Antibody Fv designs against a Sphingobacteriaceae UspA domain protein

The target is a UspA domain protein from Sphingobacteriaceae, possibly a single domain of it. The site spans several beta strands and nearby loops, mixing hydrophobic and charged side chains.

Target sequence: MGNILFNAEFNIGNRTLGGPITVADEQEYLFVNRNTGDDIYFKLKKSENGQWRQTAGATSFSIPQVIIDLVGQQIDDHLGK

Starting heavy and light variable domains: VH: EVQLVESGGGLVQPGGSLRLSCAASEFTISSYAMSWVRQAPGKGLEWVSVIYIGGFTSYADSVKGRFTISRDSSKNTLYLQMNSLRAEDTAVYYCARTFDFDTFDYWGQGTLVTVSS VL: DIQMTQPPSPLFASVGDRVTITCRASQSVMFFLAWYQQKPGKAPKLLIYKASKLYSGVPSRFSGSGSETEFTLTISSLQPDDFATYYCQQALQSRYTFGQGTKVEIK

Predicted structure:
Amino acid sequence: MGNILFNAEFNIGNRTLGGPITVADEQEYLFVNRNTGDDIYFKLKKSENGQWRQTAGATSFSIPQVIIDLVGQQIDDHLGK
Amino acid sequence: EVQLVESGGGLVQPGGSLRLSCAASEFTISSYAMSWVRQAPGKGLEWVSVIYIGGFTSYADSVKGRFTISRDSSKNTLYLQMNSLRAEDTAVYYCARTFDFDTFDYWGQGTLVTVSS
Amino acid sequence: DIQMTQPPSPLFASVGDRVTITCRASQSVMFFLAWYQQKPGKAPKLLIYKASKLYSGVPSRFSGSGSETEFTLTISSLQPDDFATYYCQQALQSRYTFGQGTKVEIK
């Protein structure tokens, strides 16, 4: 079953994004959207102040912080935090 | 055009230290994740370290605790501080700019580090 | 860490041949797979990313396929400029790993 930790799903406006969360490194995660063919992915890590922040993704494109927060919350919920 | 120029390589004894520099032109280094990748003579490519846009870093196990990646945005320059050098660290060191899907689209020409008695 | 395995070097070929280079991952990397070309004394060049996307400026005779654990780089008609070493790289885990390389040599 590969290294999938869980599948995340959340709404942004009229869209539903969803797909696997995998472990990219120690305390770093990768989200890949599999809904509707959108080419959305990013890696994220929780900073020392408790905020989730993007570590990787499209180099010339930042993922809006609200999306990073939504994914980070689901990771926190999955880990019992 | 985008250019990356490494410098700071040379001959050093085991246990010694070196600092590599990578000067970037035609792009802002802090707007991209940046990596060091090395290649021992006659061998394949080995990723060494990355610094992400947000400042997080990661290291290969073989260098963790001995090497430190950093950058100076005012000089548009990436650094690799290498301490406690070993013979197995002998390689050409490339800096590389991260592209989509964590691939590397621009590479410097490399700087040679030789660790020998 | 994810190990990337390529066939032993060298791979002998002639100009005009269809050349296929394989890469196997020890566990799934989804489509987070890149291919690089390197010539002696030069830095690597990116050819393919996302397993099958051609990087800008790369000739269309190069193509990539596969997903998860099995990947292929294909050169549809080998040109003199294509004699080089080819590396695959996984990017799913942030401790990136490369295959050991496959050298394409003149037959």

Numbering runs sequentially along each chain, without an antibody scheme. Binder residues are marked heavy or light, and all others belong to the target. Every structure and binding outcome here is a computational estimate, with nothing measured. The starting Fv is the first lead.

The first design combines heavy p.Phe99Val with light p.Ser94Arg and is expected to reduce affinity sharply. Heavy Phe99 only grazes target Thr59, whereas light Ser94 pairs its backbone with Ala24 and hydrogen bonds to Glu28 and Lys43. The model cannot place the variant confidently. Arginine may crowd this polar spot, but the paired changes leave the cause open.

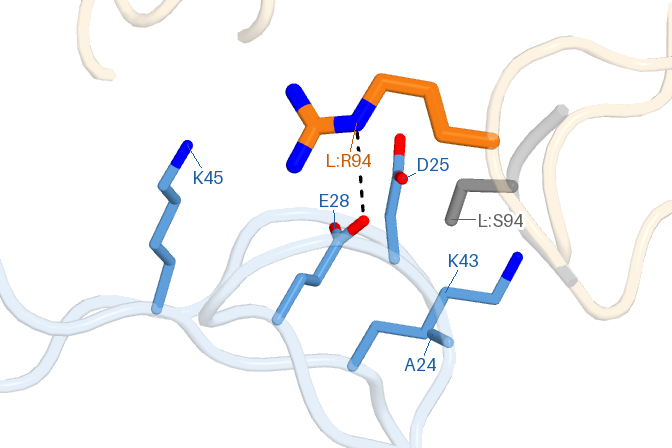
Light p.Ser94Arg near target Ala24, Glu28 and Lys43, with the old side chain gray, the new one orange and target residues blue. Only one of the repeated predictions is pictured each time, with dashes for its possible hydrogen bonds; the text follows the consensus of the predictions, so the two can differ.

With light p.Tyr96Asp, the Fv is less likely to bind, by the model. The tyrosine brushes target Lys43, while aspartate makes no lasting contact. Heavy Phe101 gains packing against Phe42, Ala56 and Gly57, and heavy Tyr52 loses Ala56, suggesting that the ring helps position neighbouring loops.

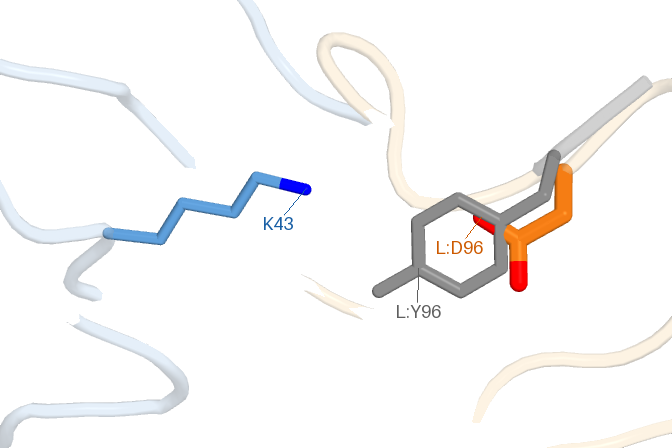
Light p.Tyr96Asp beside target Lys43.

Light p.Gln93Ser is expected to enhance affinity. Glutamine only skims target Asn3, Val23, Ala24 and Lys43, but serine hydrogen bonds to the Ala24 backbone. A short, less flexible side chain probably suits this close approach to the strand. This design becomes the current lead.

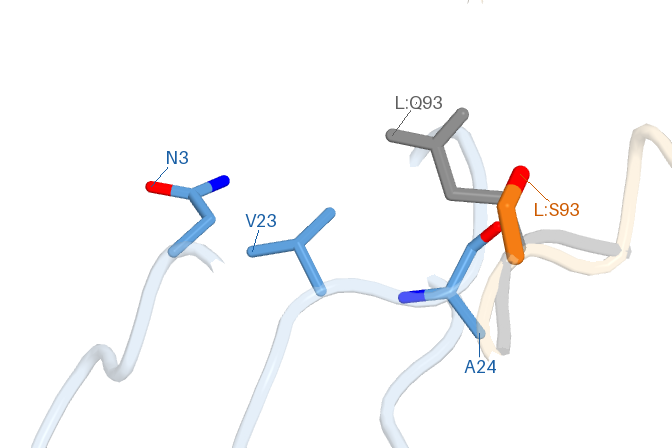
Light p.Gln93Ser with target Asn3, Val23 and Ala24.

Heavy p.Phe101Leu leaves predicted affinity about the same. Leucine still rests against target Tyr41, although the backbone hydrogen bond to that residue is gone. An aliphatic side chain apparently serves about as well as the ring, and the current lead stays.

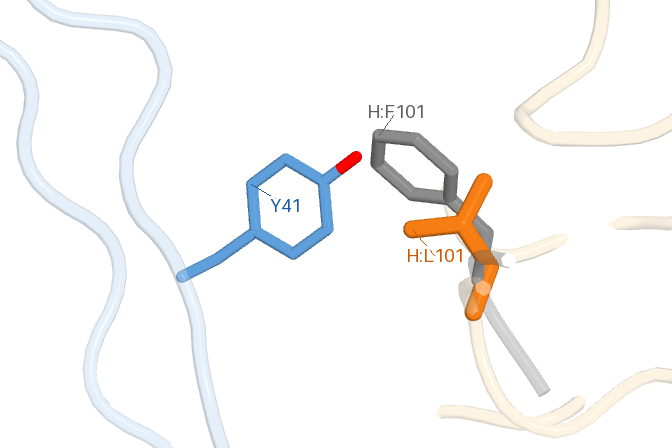
Heavy p.Phe101Leu beside target Tyr41.

Light p.Ser94Asn makes binding far less likely, by the model. Serine's bonds to target Ala24, Glu28 and Lys43 give way to a complex with no reliable arrangement. Asparagine is also polar, so the position seems to depend on serine's small size or hydroxyl geometry.

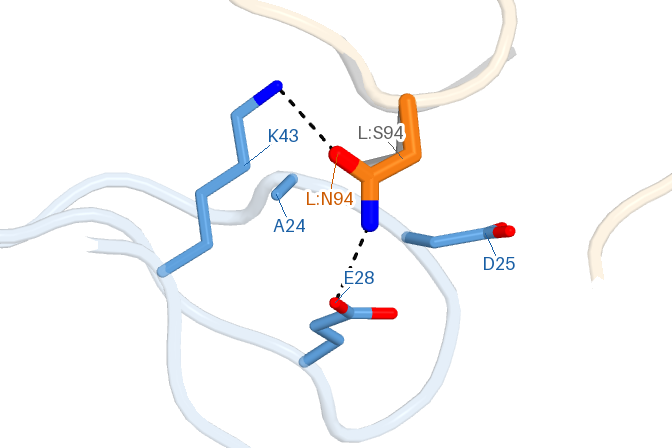
Light p.Ser94Asn among target Ala24, Asp25, Glu28 and Lys43.

Together, light p.Phe32Trp and light p.Leu92Ser are expected to reduce affinity greatly. In the current lead, light Phe32 covers target Leu30, Val32 and Tyr41, while light Leu92 contacts Leu30 and bonds to Lys43 through its backbone. No dependable binding mode emerges for the variant. A larger ring could crowd this hydrophobic patch and serine could leave it uncovered, but neither change is isolated.

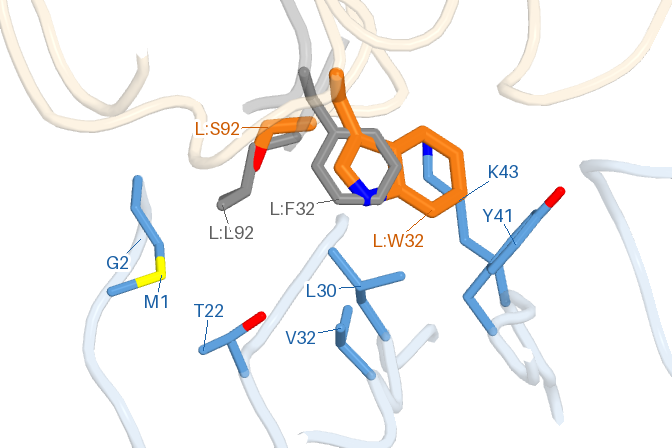
Light p.Phe32Trp and light p.Leu92Ser around target Leu30, Val32, Tyr41 and Lys43.

For heavy p.Phe101His, the modelled chance of binding is essentially unchanged. Histidine keeps the packing on target Tyr41 and hydrogen bonds to it in place of the earlier backbone bond. Heavy Asp100 gains contact with Thr59, while light Ser28 loses Met1. These exchanges may cancel, and the change is not kept.

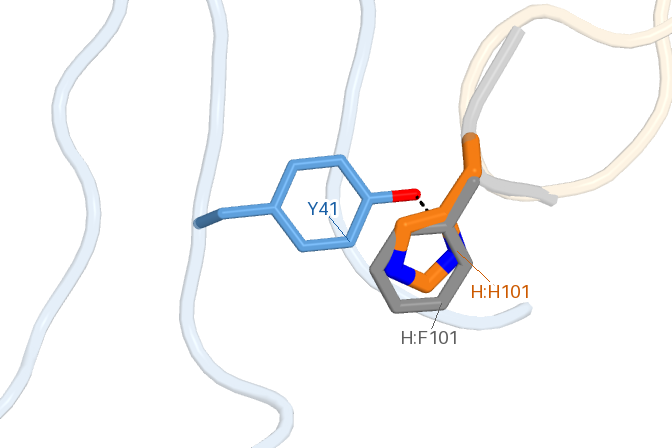
Heavy p.Phe101His beside target Tyr41.

The design with light p.Ala91Glu and light p.Arg95Tyr is much less likely to bind, by the model. Light Ala91 normally offers a backbone hydrogen bond to target Lys43, and light Arg95 forms a salt bridge with Asp25. The variant's placement is uncertain. Tyrosine cannot supply that charge pair, and glutamate adds bulk and charge near the interface, so either could be responsible.

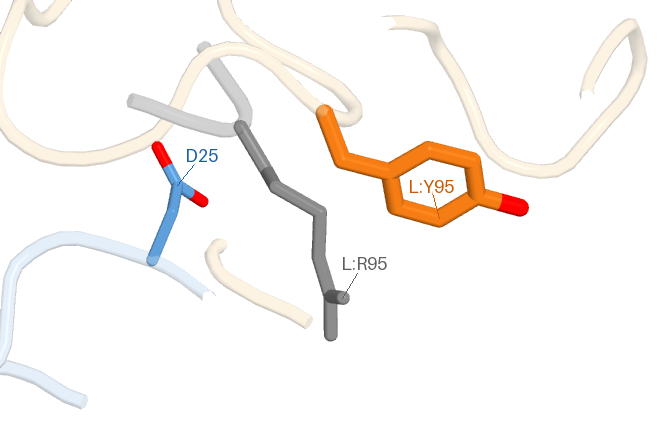
Light p.Arg95Tyr beside target Asp25.

Pairing light p.Phe32Thr with light p.Tyr96Asp is expected to reduce affinity severely. It removes the ring covering target Leu30, Val32 and Tyr41 and the one near Lys43, and the model finds no convincing complex. The aspartate alone was less damaging on the starting Fv, which suggests that threonine adds harm by covering the hydrophobic patch poorly.

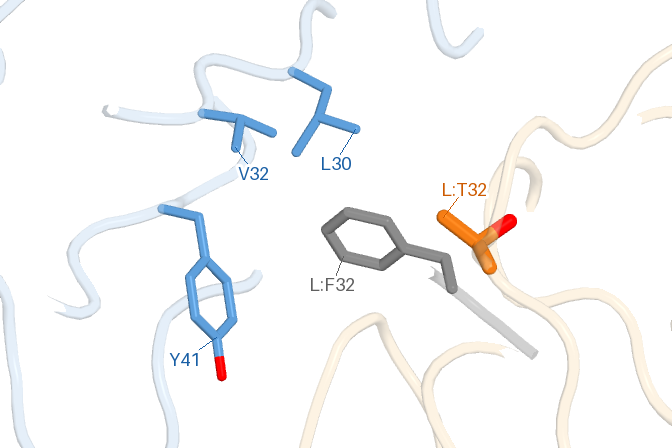
Light p.Phe32Thr with target Leu30, Val32 and Tyr41.

Heavy p.Asp100Met has little effect on expected affinity. In the current lead, aspartate lies loosely against target Tyr41, Ala58, Thr59 and Ser60, and methionine merely grazes Tyr41. Neither appears to contribute much, so aspartate remains.

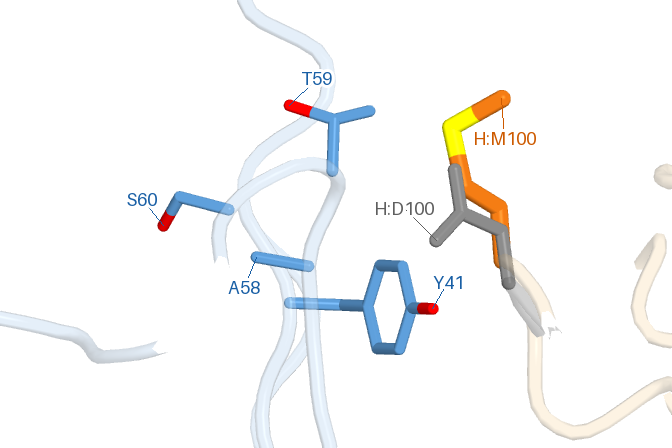
Heavy p.Asp100Met near target Tyr41, Ala58, Thr59 and Ser60.

With heavy p.Tyr52Arg and heavy p.Asp102Glu, the Fv is more likely to bind, by the model. Heavy Tyr52 lay against target Thr55 and Ala56; arginine keeps Thr55 and adds a salt bridge to Glu28. The longer heavy Glu102 preserves aspartate's salt bridge to Lys43 and also packs against Lys43 and Ala56. These gains seem to outweigh losing the heavy Phe56 contact with Ser47 and the light Arg95 salt bridge to Asp25. Neither change can be credited alone, and both enter the current lead.

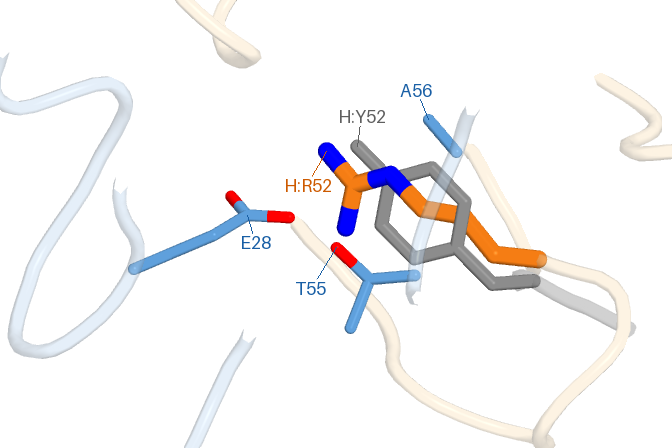
Heavy p.Tyr52Arg with target Glu28, Thr55 and Ala56.

Heavy p.Arg52Lys together with heavy p.Phe56Lys is expected to reduce affinity substantially. Heavy Arg52 engages target Glu28 and Thr55, and heavy Phe56 lies across Lys45, Arg53 and Thr55. The variant cannot be positioned with confidence. Lysine at heavy 56 would trade flat packing for a positive charge near two basic residues, while lysine at heavy 52 may not reproduce arginine's bonding geometry. Their effects cannot be separated.

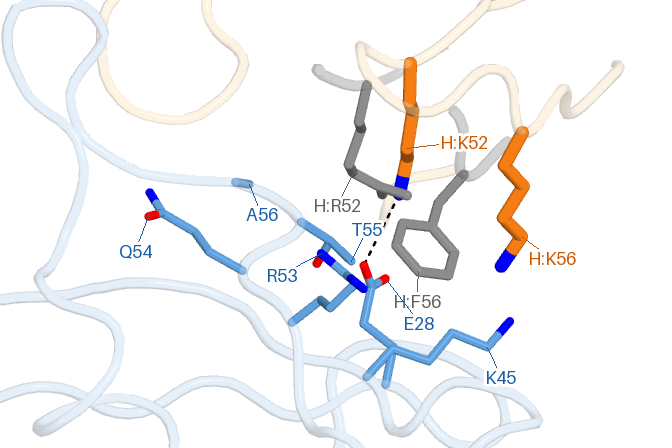
Heavy p.Arg52Lys and heavy p.Phe56Lys near target Glu28, Lys45, Arg53 and Thr55.

On the updated lead, heavy p.Phe101Leu makes binding about equally likely, by the model. Leucine reaches target Lys43 and Gly57 as well as Tyr41 but lacks the backbone hydrogen bond to Tyr41. Broader packing may offset the missing bond, and phenylalanine stays.

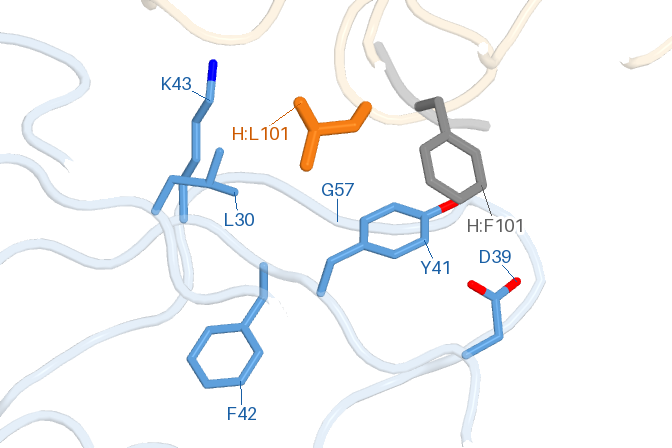
Heavy p.Phe101Leu with target Tyr41, Lys43 and Gly57.

Expected affinity holds roughly steady with heavy p.Ser58Gly. Serine hydrogen bonds to target Asp25, and glycine has no persistent contact. The bond seems dispensable, perhaps because water can replace it. The current lead is unchanged.

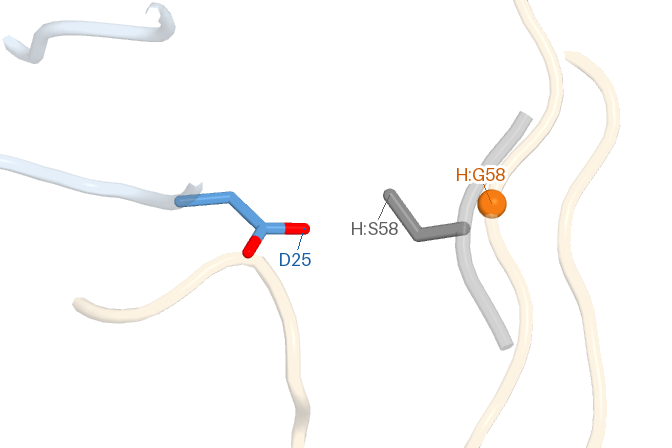
Heavy p.Ser58Gly beside target Asp25.

Heavy p.Phe101Tyr is expected to enhance affinity. Tyrosine retains both the packing and the backbone hydrogen bond with target Tyr41, and adds a hydrogen bond to Asp39. Its hydroxyl probably explains the gain, reaching a partner that the leucine and histidine variants do not bond with. This design takes over as the current lead.

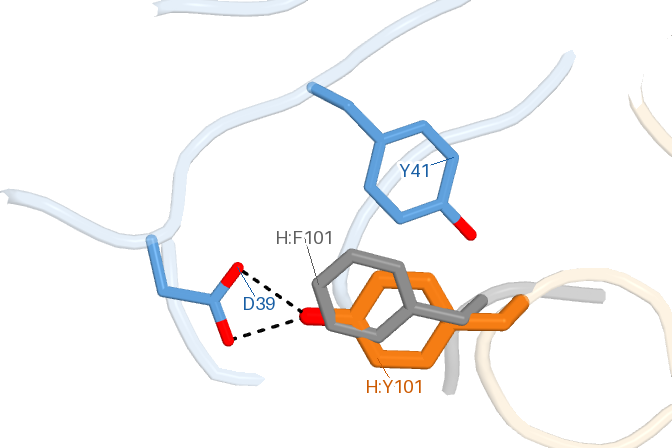
Heavy p.Phe101Tyr with target Asp39 and Tyr41.

Light p.Ser94Arg on its own leaves the Fv far less likely to bind, by the model. Where serine links target Ala24, Glu28 and Lys43, arginine yields no trustworthy complex. This change could therefore have been enough to explain the first design's outcome. Repulsion from Lys43 may contribute, but neutral asparagine also fares badly, making size or geometry the likelier shared cause.

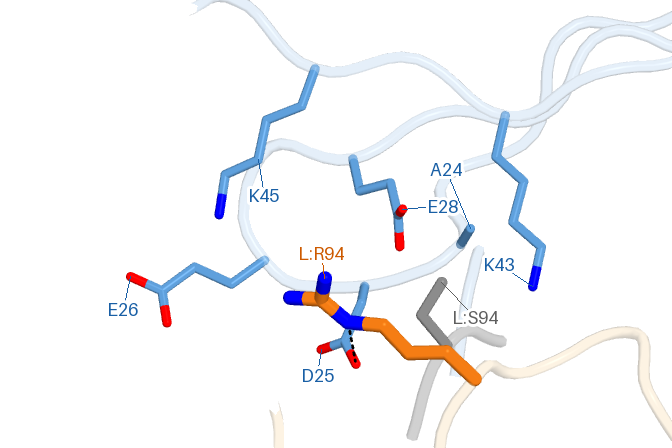
Light p.Ser94Arg among target Ala24, Asp25, Glu28, Lys43 and Lys45.

The best design overall carries light p.Gln93Ser with heavy p.Tyr52Arg, p.Asp102Glu and p.Phe101Tyr. Its interface is modelled confidently, and it is predicted to be far more likely to bind than the starting Fv.

Final sequences: VH: EVQLVESGGGLVQPGGSLRLSCAASEFTISSYAMSWVRQAPGKGLEWVSVIRIGGFTSYADSVKGRFTISRDSSKNTLYLQMNSLRAEDTAVYYCARTFDYETFDYWGQGTLVTVSS VL: DIQMTQPPSPLFASVGDRVTITCRASQSVMFFLAWYQQKPGKAPKLLIYKASKLYSGVPSRFSGSGSETEFTLTISSLQPDDFATYYCQQALSSRYTFGQGTKVEIK

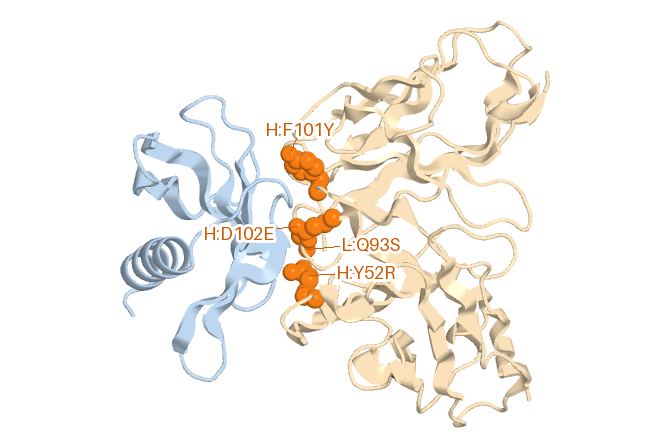
The final complex, with the target pale blue, the binder pale orange and side chains that differ from the start as orange spheres.

The predictions favor a binder that meets the target strand at Ala24 with small hydroxyl side chains: serine at light 93 and, above all, at light 94, which also bonds to Glu28 and Lys43. Target Lys43 is further held by the backbones of light 91 and 92 and by glutamate at heavy 102, favored jointly with arginine at heavy 52. That arginine pairs with Glu28, despite lying near the like charge of Lys43. Heavy 101 tolerates several side chains against Tyr41, but tyrosine does best, apparently by also reaching Asp39.

The predictions also support keeping light Phe32 and Leu92 over the hydrophobic patch around target Leu30, and heavy Phe56 across Lys45, Arg53 and Thr55, though that evidence comes from paired changes. Heavy 58 and 100 appear more forgiving. The changes to avoid are larger residues at light 94, aspartate at light 96, the tested pairs at light 91 and 95 and at heavy 52 and 56, and probably small polar replacements over the hydrophobic patch.